Engineer: The target is an Activator of Hsp90 ATPase AHSA1-like N-terminal domain-containing protein from Parascaris univalens, possibly just one domain of it: MRIFEVVAEMSKSGEGDPQQIVEKRPDTVNVEFPPRLQRDATPWSKERLRELLEGGTVEKGPIVVKFTNFKKIDGEATAESRGSGAIVFPFKWNIELKFTVKVAGSDVEYEGYIEIPNLSDENEADNVDVTLSLETMGPYDAEIRHLFNNEVTAFIRKQMAVYIRVHS

The starting design is this 81-residue minibinder: SKEIINLTQKKLEEIFEELRAPKFFIENFPLNAEEIRGFLNQHRAAEAYMERVKPSPASREVLSLIRETIRYLERQLKKLQ

Here is the predicted structure of the unmutated complex.
């Protein structure tokens, strides 16, 4: 049970439950909990997503993937305090994040982006959809697609777990 | 002479994590005086509850976090007055 819900329920019981006693403090007597608050968290969330994803790297053998910058970061985020005292962070994002791939011992370089569509507060990190779009063709296409399906997806889902917790 | 509340280590750790989200909200978004007073009421009620919990290292950590948030709110309120 959430602590703010517990203390809110205790403050109500003084009128309806003779076995419960709510200790009153001078500056909280007859003071309501905060009203429902809503704040635009879009700028904060965009910066947080940049911190978590831009410059990230995934390596396997000679292959190095580096996330460079967002191609698209469309959506919104809100921070809300509820009447119960709970804090919620509803959000909805459509993300396209650019990457480059370098292969050690080769002059081959790839460019592409990943898509994270319909990222919302209803997701869990392990069900975040990540889609690859390779803009370059070359001899390592199959190996890169394999890396995407495994190590890259795992990296993205790990970072999304941190974002979904909002305050990590 | 209040009745002592017994909470498990696990429950105390859960309460600690629950308090981090509101502290983050309070510290990162502008609040007016009325909103600050509402959060003060909320956190002071939680402080009073936690003062009735059997003392342990974990309960002291929870209480310390609540008190830190209260001190922040008091400083912000004083700036507005």
């Amino acid at each position: 049970m959430r602590i703010f819900e517990v203390v809110a329920e205790m403050s109500k019981s003084g009128e309806g439950d003779p076995q419960q006693i709510v200790e009153k403090r001078p500056d909280t007597v007859n003071v309501e909990f905060p009203p429902r608050l809503q704040r635009d968290a879009t700028p904060w969330s965009k910066e947080r997503l940049r911190e978590l994803l831009e410059g990230g790297t995934v390596e396997k053998g000679p292959i190095v993937v580096k996330f460079t910058n967002f191609k698209k970061i469309d959506g919104e985020a809100t921070a809300e305090s509820r009447g119960s005292g709970a804090i919620v962070f509803p959000f909805k994002w459509n993300i396209e994040l650019k990457f480059t791939v370098k292969v050690a011992g080769s002059d081959v370089e790839y460019e592409g982006y990943i898509e994270i569509p319909n990222l919302s507060d209803e997701n869990e990190a392990d069900n975040v959809d990540v889609t690859l779009s390779l803009e370059t063709m070359g001899p390592y296409d199959a190996e890169i697609r394999h890396l995407f399906n495994n190590e890259v997806t795992a990296f993205i889902r790990k970072q999304m777990a941190v974002y979904i917790r909002v305050h990590s | 002479s209040k009745e002592i509340i017994n909470l498990t280590q696990k429950k105390l750790e859960e309460i600690f994590e629950e308090l981090r989200a509101p502290k983050f909200f309070i510290e990162n978004f502008p609040l007016n005086a009325e909103e600050i007073r509402g959060f003060l009421n909320q956190h002071r009620a939680a402080e009073a509850y936690m003062e009735r919990v059997k003392p342990s290292p974990a309960s002291r950590e929870v209480l310390s976090l609540i008190r830190e948030t209260i001190r922040y709110l008091e400083r912000q309120l004083k700036k507005l007055q």

How does it sit?

Analyst: Its first two helices flank the target's N-terminal helix around I3 and F4. The end of the binder's first helix and the following loop lie across target L37, R39, W44 and I87. All structures and outcomes here are computed, and none is measured.

Engineer: What does F24Y do, in the binder's first helix?

Analyst: F24 rests against target W44, F89 and H167. The predicted effect is strongly negative, and the variant has no reliable pose. This largely aromatic site probably has trouble accommodating the added hydroxyl.

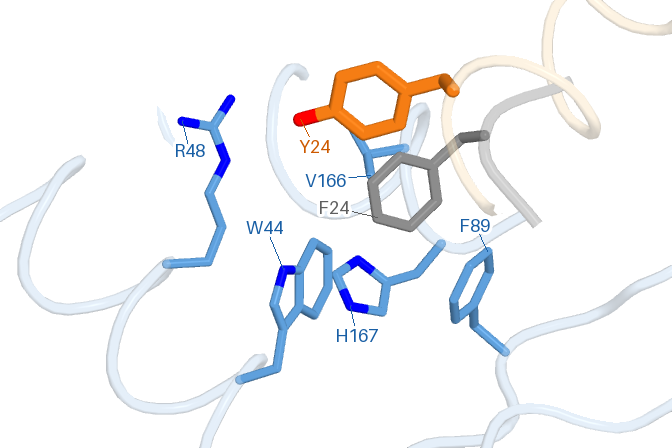
F24Y near target W44, F89 and H167, with the old side chain gray, the new one orange and target residues blue. Dashes in these pictures mark polar contacts in a single prediction; only those that persist from model to model count as bonds in the text.

Engineer: And F39T, in the second helix?

Analyst: F39 covers target P34 and L37. Here the predicted effect is negative. Threonine only grazes L37, and seems too small and polar to cover this nonpolar patch.

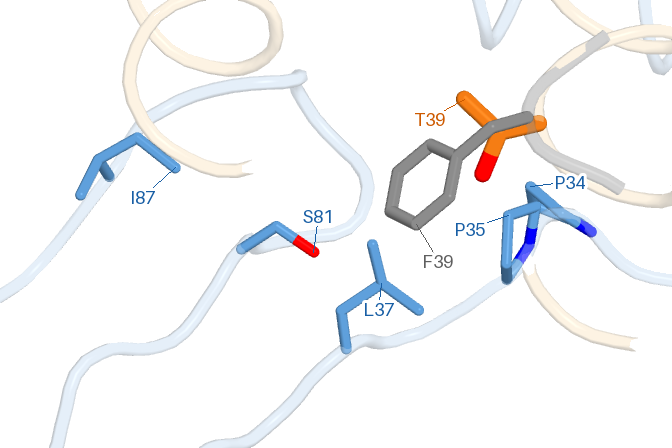
F39T beside target P34, P35 and L37.

Engineer: What about I15L with Y49L?

Analyst: I15, in the first helix, touches target I3, while Y49, in the second, spans target I3, V6, V7 and M10. The pair has a large negative predicted effect. The binder shifts, with L15 still on I3 but L49 reaching only V7. Losing the broad ring is a plausible cause, though I15L may contribute.

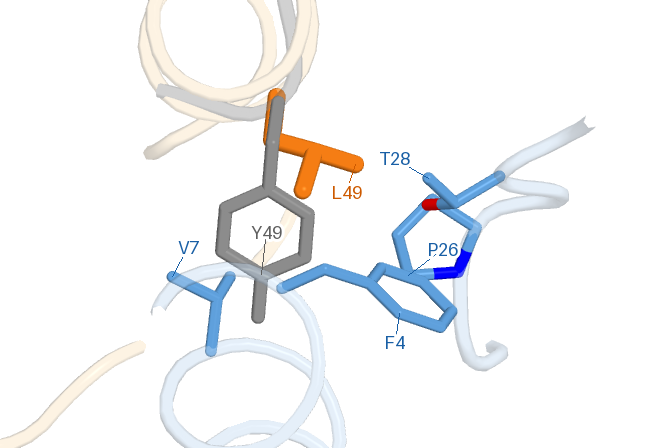
Y49L near target F4 and V7, with the old binder laid onto the new pose.

Engineer: How does Y49F compare?

Analyst: It changes that same tyrosine on the target's N-terminal helix, and the predicted effect is neutral. Phenylalanine keeps the packing and adds target M1, suggesting the hydroxyl is dispensable. The starting design remains the running best.

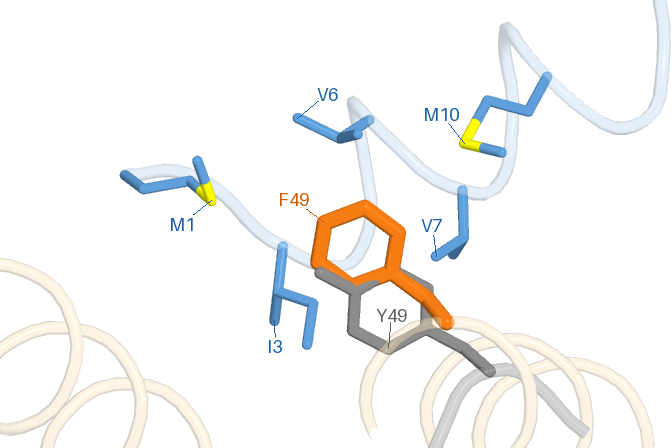
F49 from the Y49F substitution among target M1, I3, V6, V7 and M10.

Engineer: What happens with F29W and Q42M?

Analyst: F29, in the loop, lies on target R39, A41 and A79. Q42, in the second helix, meets target F4, F33 and P34 and hydrogen-bonds to the G85 backbone. The predicted effect is positive, making this the running best. W29 extends to target W44 and F89 and hydrogen-bonds to the D40 backbone, while M42 keeps the packing without the hydrogen bond. The larger ring may fill its site better, but neither substitution is isolated.

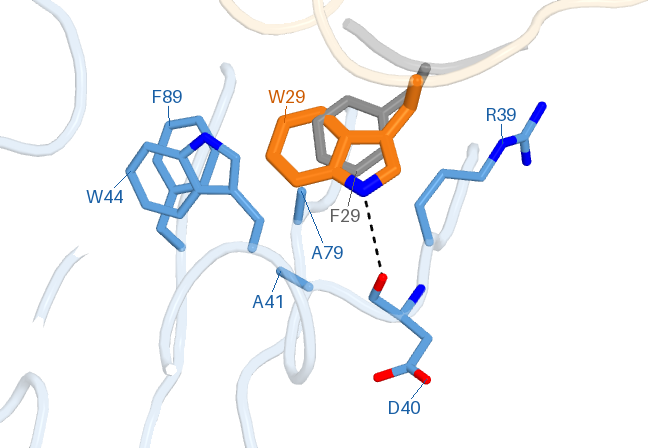
F29W with target R39, D40, W44 and F89.

Engineer: From there, what about F39W and M42A?

Analyst: F39 now rests on target L37, and M42 on target F4, F33 and P34. Together they have an essentially neutral predicted effect. W39 leaves L37 for target F4, P34, P35, G85 and I87, and A42 keeps methionine's partners. Added bulk at one position may offset its loss at the other.

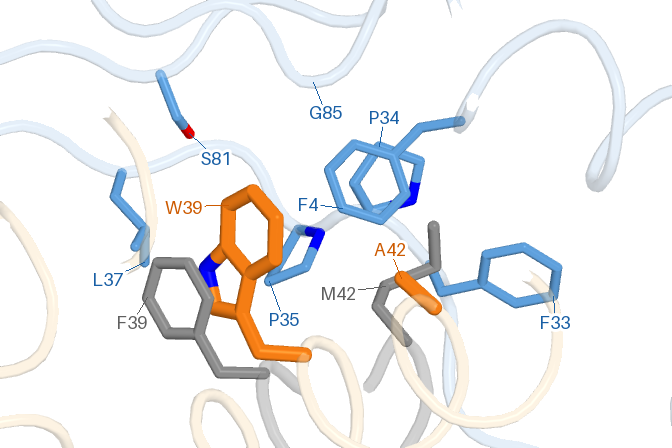
F39W and M42A around target F4, P34, P35 and G85.

Engineer: Suppose F39W comes with P22L.

Analyst: P22, in the first helix, contacts target F4 and I87, and F39 contacts target L37. This pairing's predicted effect is negative. L22 keeps proline's partners, and W39 touches target F4, P34 and L37. Two larger side chains might crowd the area while M42 is present, but the contacts don't establish that.

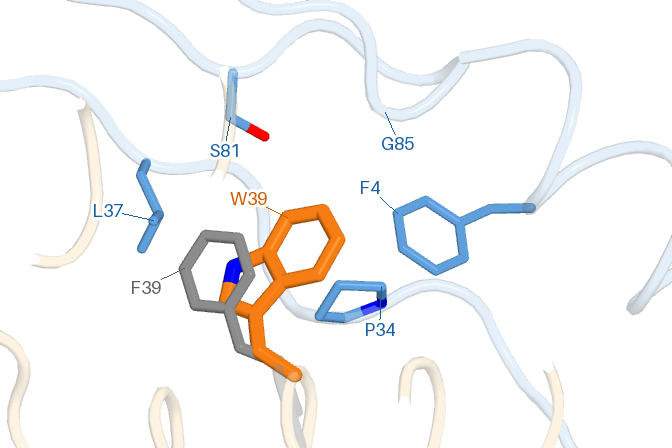
F39W beside target F4, P34 and L37.

Engineer: What does K11Q do?

Analyst: K11, in the first helix, has no lasting target contact in the running best. The predicted effect is sharply negative. Q11 just brushes target M1. Farther away, binder F24 loses target H167, F25 loses target E80, and W29 loses its bond to target D40. The local contacts don't explain so large a change.

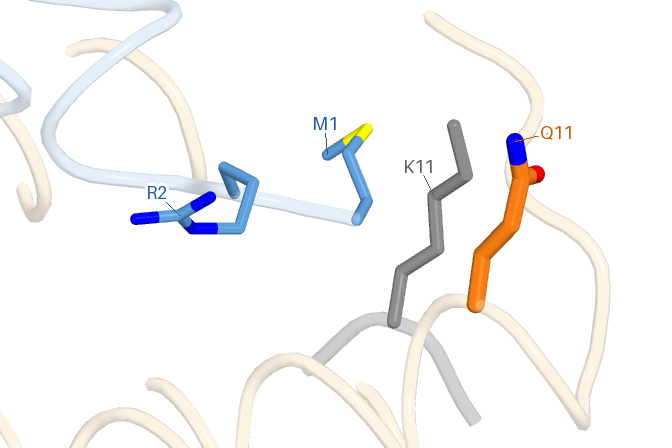
K11Q near target M1 and R2.

Engineer: And F24Q?

Analyst: F24 currently nestles against target W44, F89, V166 and H167. A large negative effect is predicted. Glutamine makes no stable contact, and binder A21 and P22 lose target I87. Taken with F24Y, this suggests the site favors a wholly nonpolar ring.

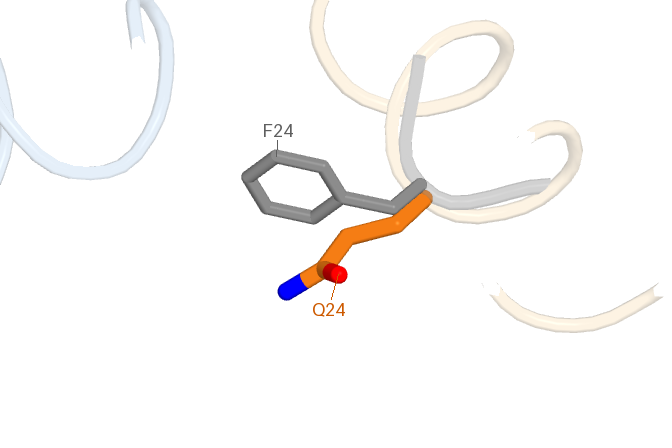
F24Q with the old binder laid onto the new pose and no target residue near enough to draw.

Engineer: How about E14K, F25V, E35K and R52M together?

Analyst: Binder E14 and R52 have no consistent target partners. F25, in the first helix, covers target L37, R39, A79, E80 and I87. E35, in the second, touches target L37 and forms a salt bridge with R39. The predicted effect is heavily negative, with no dependable pose. Shrinking F25 and placing a positive charge by the target's arginine are both plausible causes, but they can't be separated from the rest.

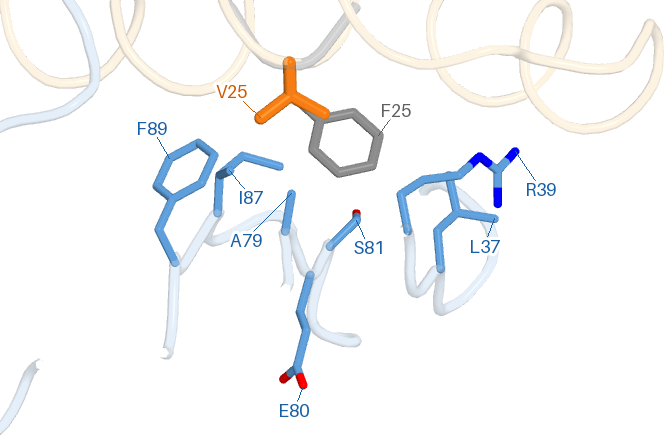
F25V near target L37, R39, A79 and I87, with the variant laid onto the earlier design's pose.

Engineer: What about L19K with L31M?

Analyst: L19, in the first helix, sits on target F4, while L31, in the loop, skims target L37 and R39. For this variant the predicted effect is strongly negative. M31 skims the same residues, but the binder shifts, and K19 forms a salt bridge with target D27 near the like-charged R25. Binder P22 and M42 also lose F4, so the new charge probably disrupts that hydrophobic cluster, though L31M may play a part.

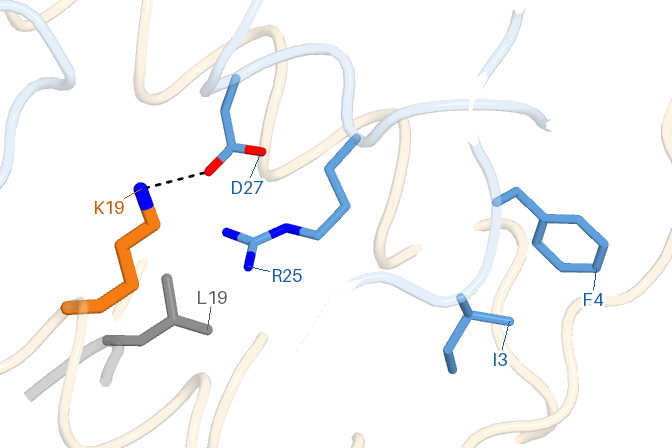
L19K with target I3, F4, R25 and D27.

Engineer: What if K11Q, P22L, F39W and M42A are combined?

Analyst: Beforehand, K11 has no regular partner, P22 touches target F4 and I87, F39 touches target L37, and M42 touches target F4, F33 and P34. The predicted effect is positive, and all four substitutions join W29 in the running best. W39 spreads over target F4, P34, L37 and G85 and hydrogen-bonds to the P35 backbone. L22 keeps proline's partners, A42 keeps F4 and P34, and Q11 grazes target M1.

Alanine may make room for the leucine and tryptophan together. Still, no single substitution earns the credit, and the contacts don't show why K11Q is tolerated here.

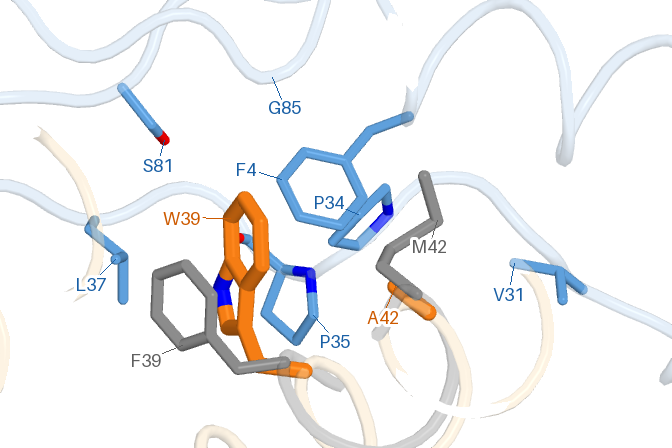
F39W and M42A with target F4, P34, P35, L37 and G85.

Engineer: Next, what about E35F, W39Y, A45K and A46Y, all in the second helix?

Analyst: E35 pairs with target R39, and W39 covers the patch around target P34. A45 touches target V7, and A46 lightly meets target I3, F4 and V7. The predicted effect is very negative, and no trustworthy pose emerges. Removing the salt bridge or forcing long side chains against the target's helix could each be responsible.

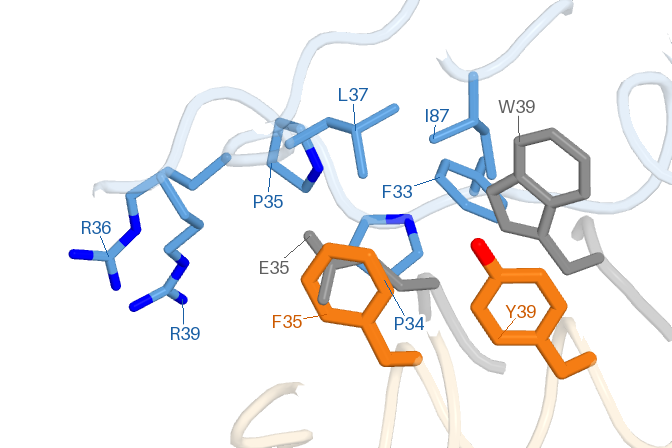
W39Y and E35F near target P34, P35, L37 and R39.

Engineer: And E35D alone?

Analyst: E35 lies on target L37 as well as pairing with R39. The predicted effect is negative by a wide margin. D35 retains both interactions, yet binder F25 loses L37, and A21 loses target I87 and H167. Perhaps the shorter side chain holds the salt bridge at the expense of packing elsewhere.

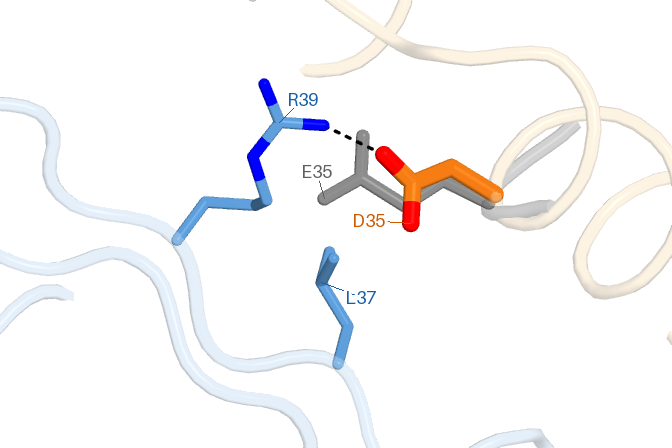
E35D with target L37 and R39, the old binder laid onto the new pose.

Engineer: What does H43L do?

Analyst: H43, in the second helix, leans on target F4. This substitution has a positive predicted effect and enters the running best. L43 touches the same ring, and binder Q11 settles onto target M1. Leucine likely suits the hydrophobic surroundings of F4 better than the more polar histidine.

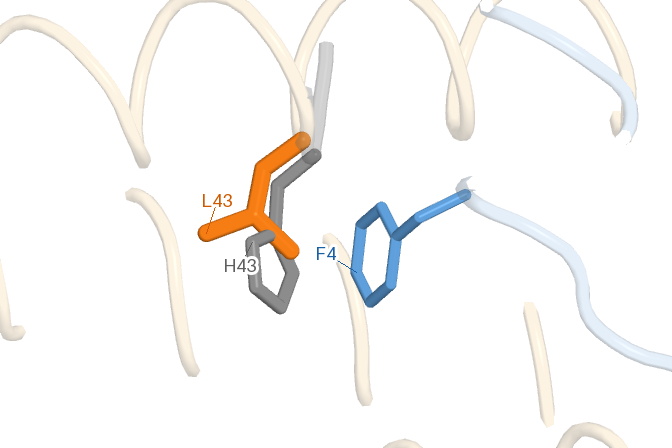
H43L beside target F4.

Engineer: How do E14Y, F25P, Y49F and R52S fare together?

Analyst: E14 now hydrogen-bonds to the target's M1 backbone, and F25 covers target L37, R39, A79 and I87. Y49 lies along the target's N-terminal helix, where R52 brushes M10. Their predicted effect is severely negative, leaving no credible pose. Y49F was neutral earlier. F25P is a likely suspect, since proline removes the ring and can distort a helix, but it isn't isolated.

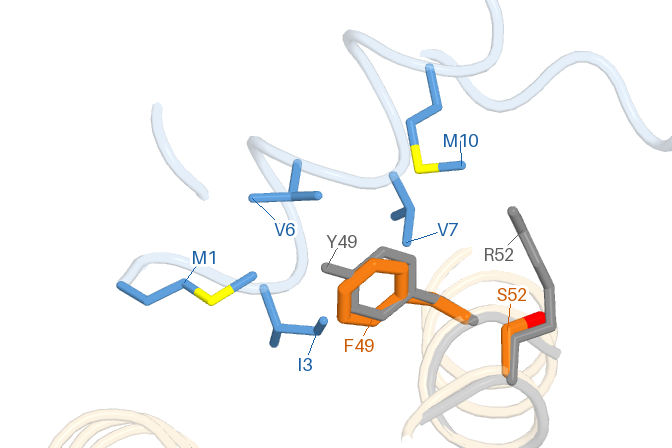
Y49F and R52S near target I3, V6, V7 and M10, with the variant laid onto the earlier design's pose.

Engineer: What about E14D?

Analyst: It shortens the first-helix glutamate that bonds to the target's M1 backbone. The predicted effect is negligible. D14 only grazes M1, so that hydrogen bond appears to contribute little.

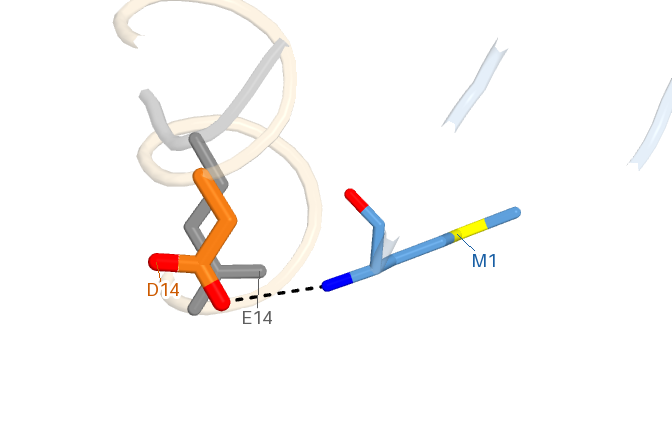
E14D next to target M1.

Engineer: And R20Q?

Analyst: R20, in the first helix, makes glancing contact with target H167 and S168. The predicted effect is about neutral, so the running best stands. Q20 has no persistent partner, which fits a peripheral position.

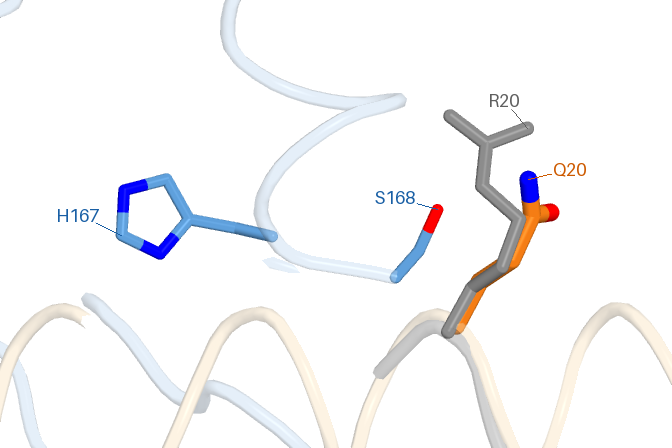
R20Q near target H167 and S168.

Engineer: Which design is best overall?

Analyst: The one carrying K11Q, P22L, F29W, F39W, Q42A and H43L. It is predicted to be far better than the start, with a confidently modelled interface: SKEIINLTQKQLEEIFEELRALKFFIENWPLNAEEIRGWLNALRAAEAYMERVKPSPASREVLSLIRETIRYLERQLKKLQ

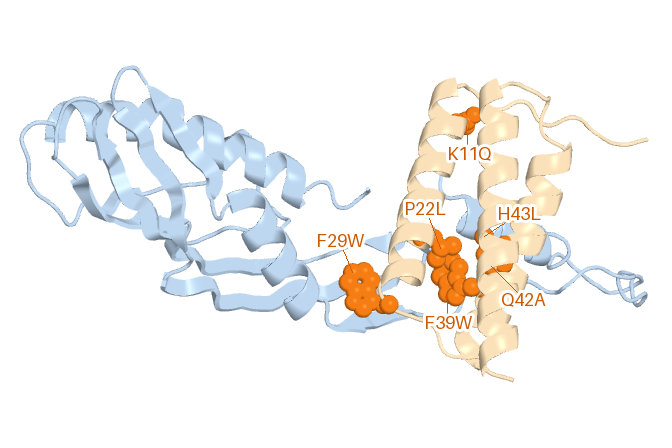
The whole final complex, with the target pale blue, the binder pale orange and side chains that differ from the start as orange spheres.

Engineer: So what does this target want from a binder?

Analyst: The predictions favor nonpolar packing around target F4, supplied by binder L19, L22, W39 and L43, with a small A42 among them. Along the target's I3 to M10 face, binder position 49 takes tyrosine or phenylalanine. The surface around target L37, R39, W44 and F89 is met by the rings of binder F24, F25 and W29, and binder E35 is favored over aspartate for pairing with R39. Binder positions 14 and 20 look more forgiving.

The predictions argue against polar groups at binder position 24 and a small polar residue at 39. Less certainly, they disfavor a charge at 19, losing the rings at 25 or 49, and bulk at 45 and 46. They also favor judging substitutions in context, since Q11, L22 and W39 appear in both poorer variants and the best design.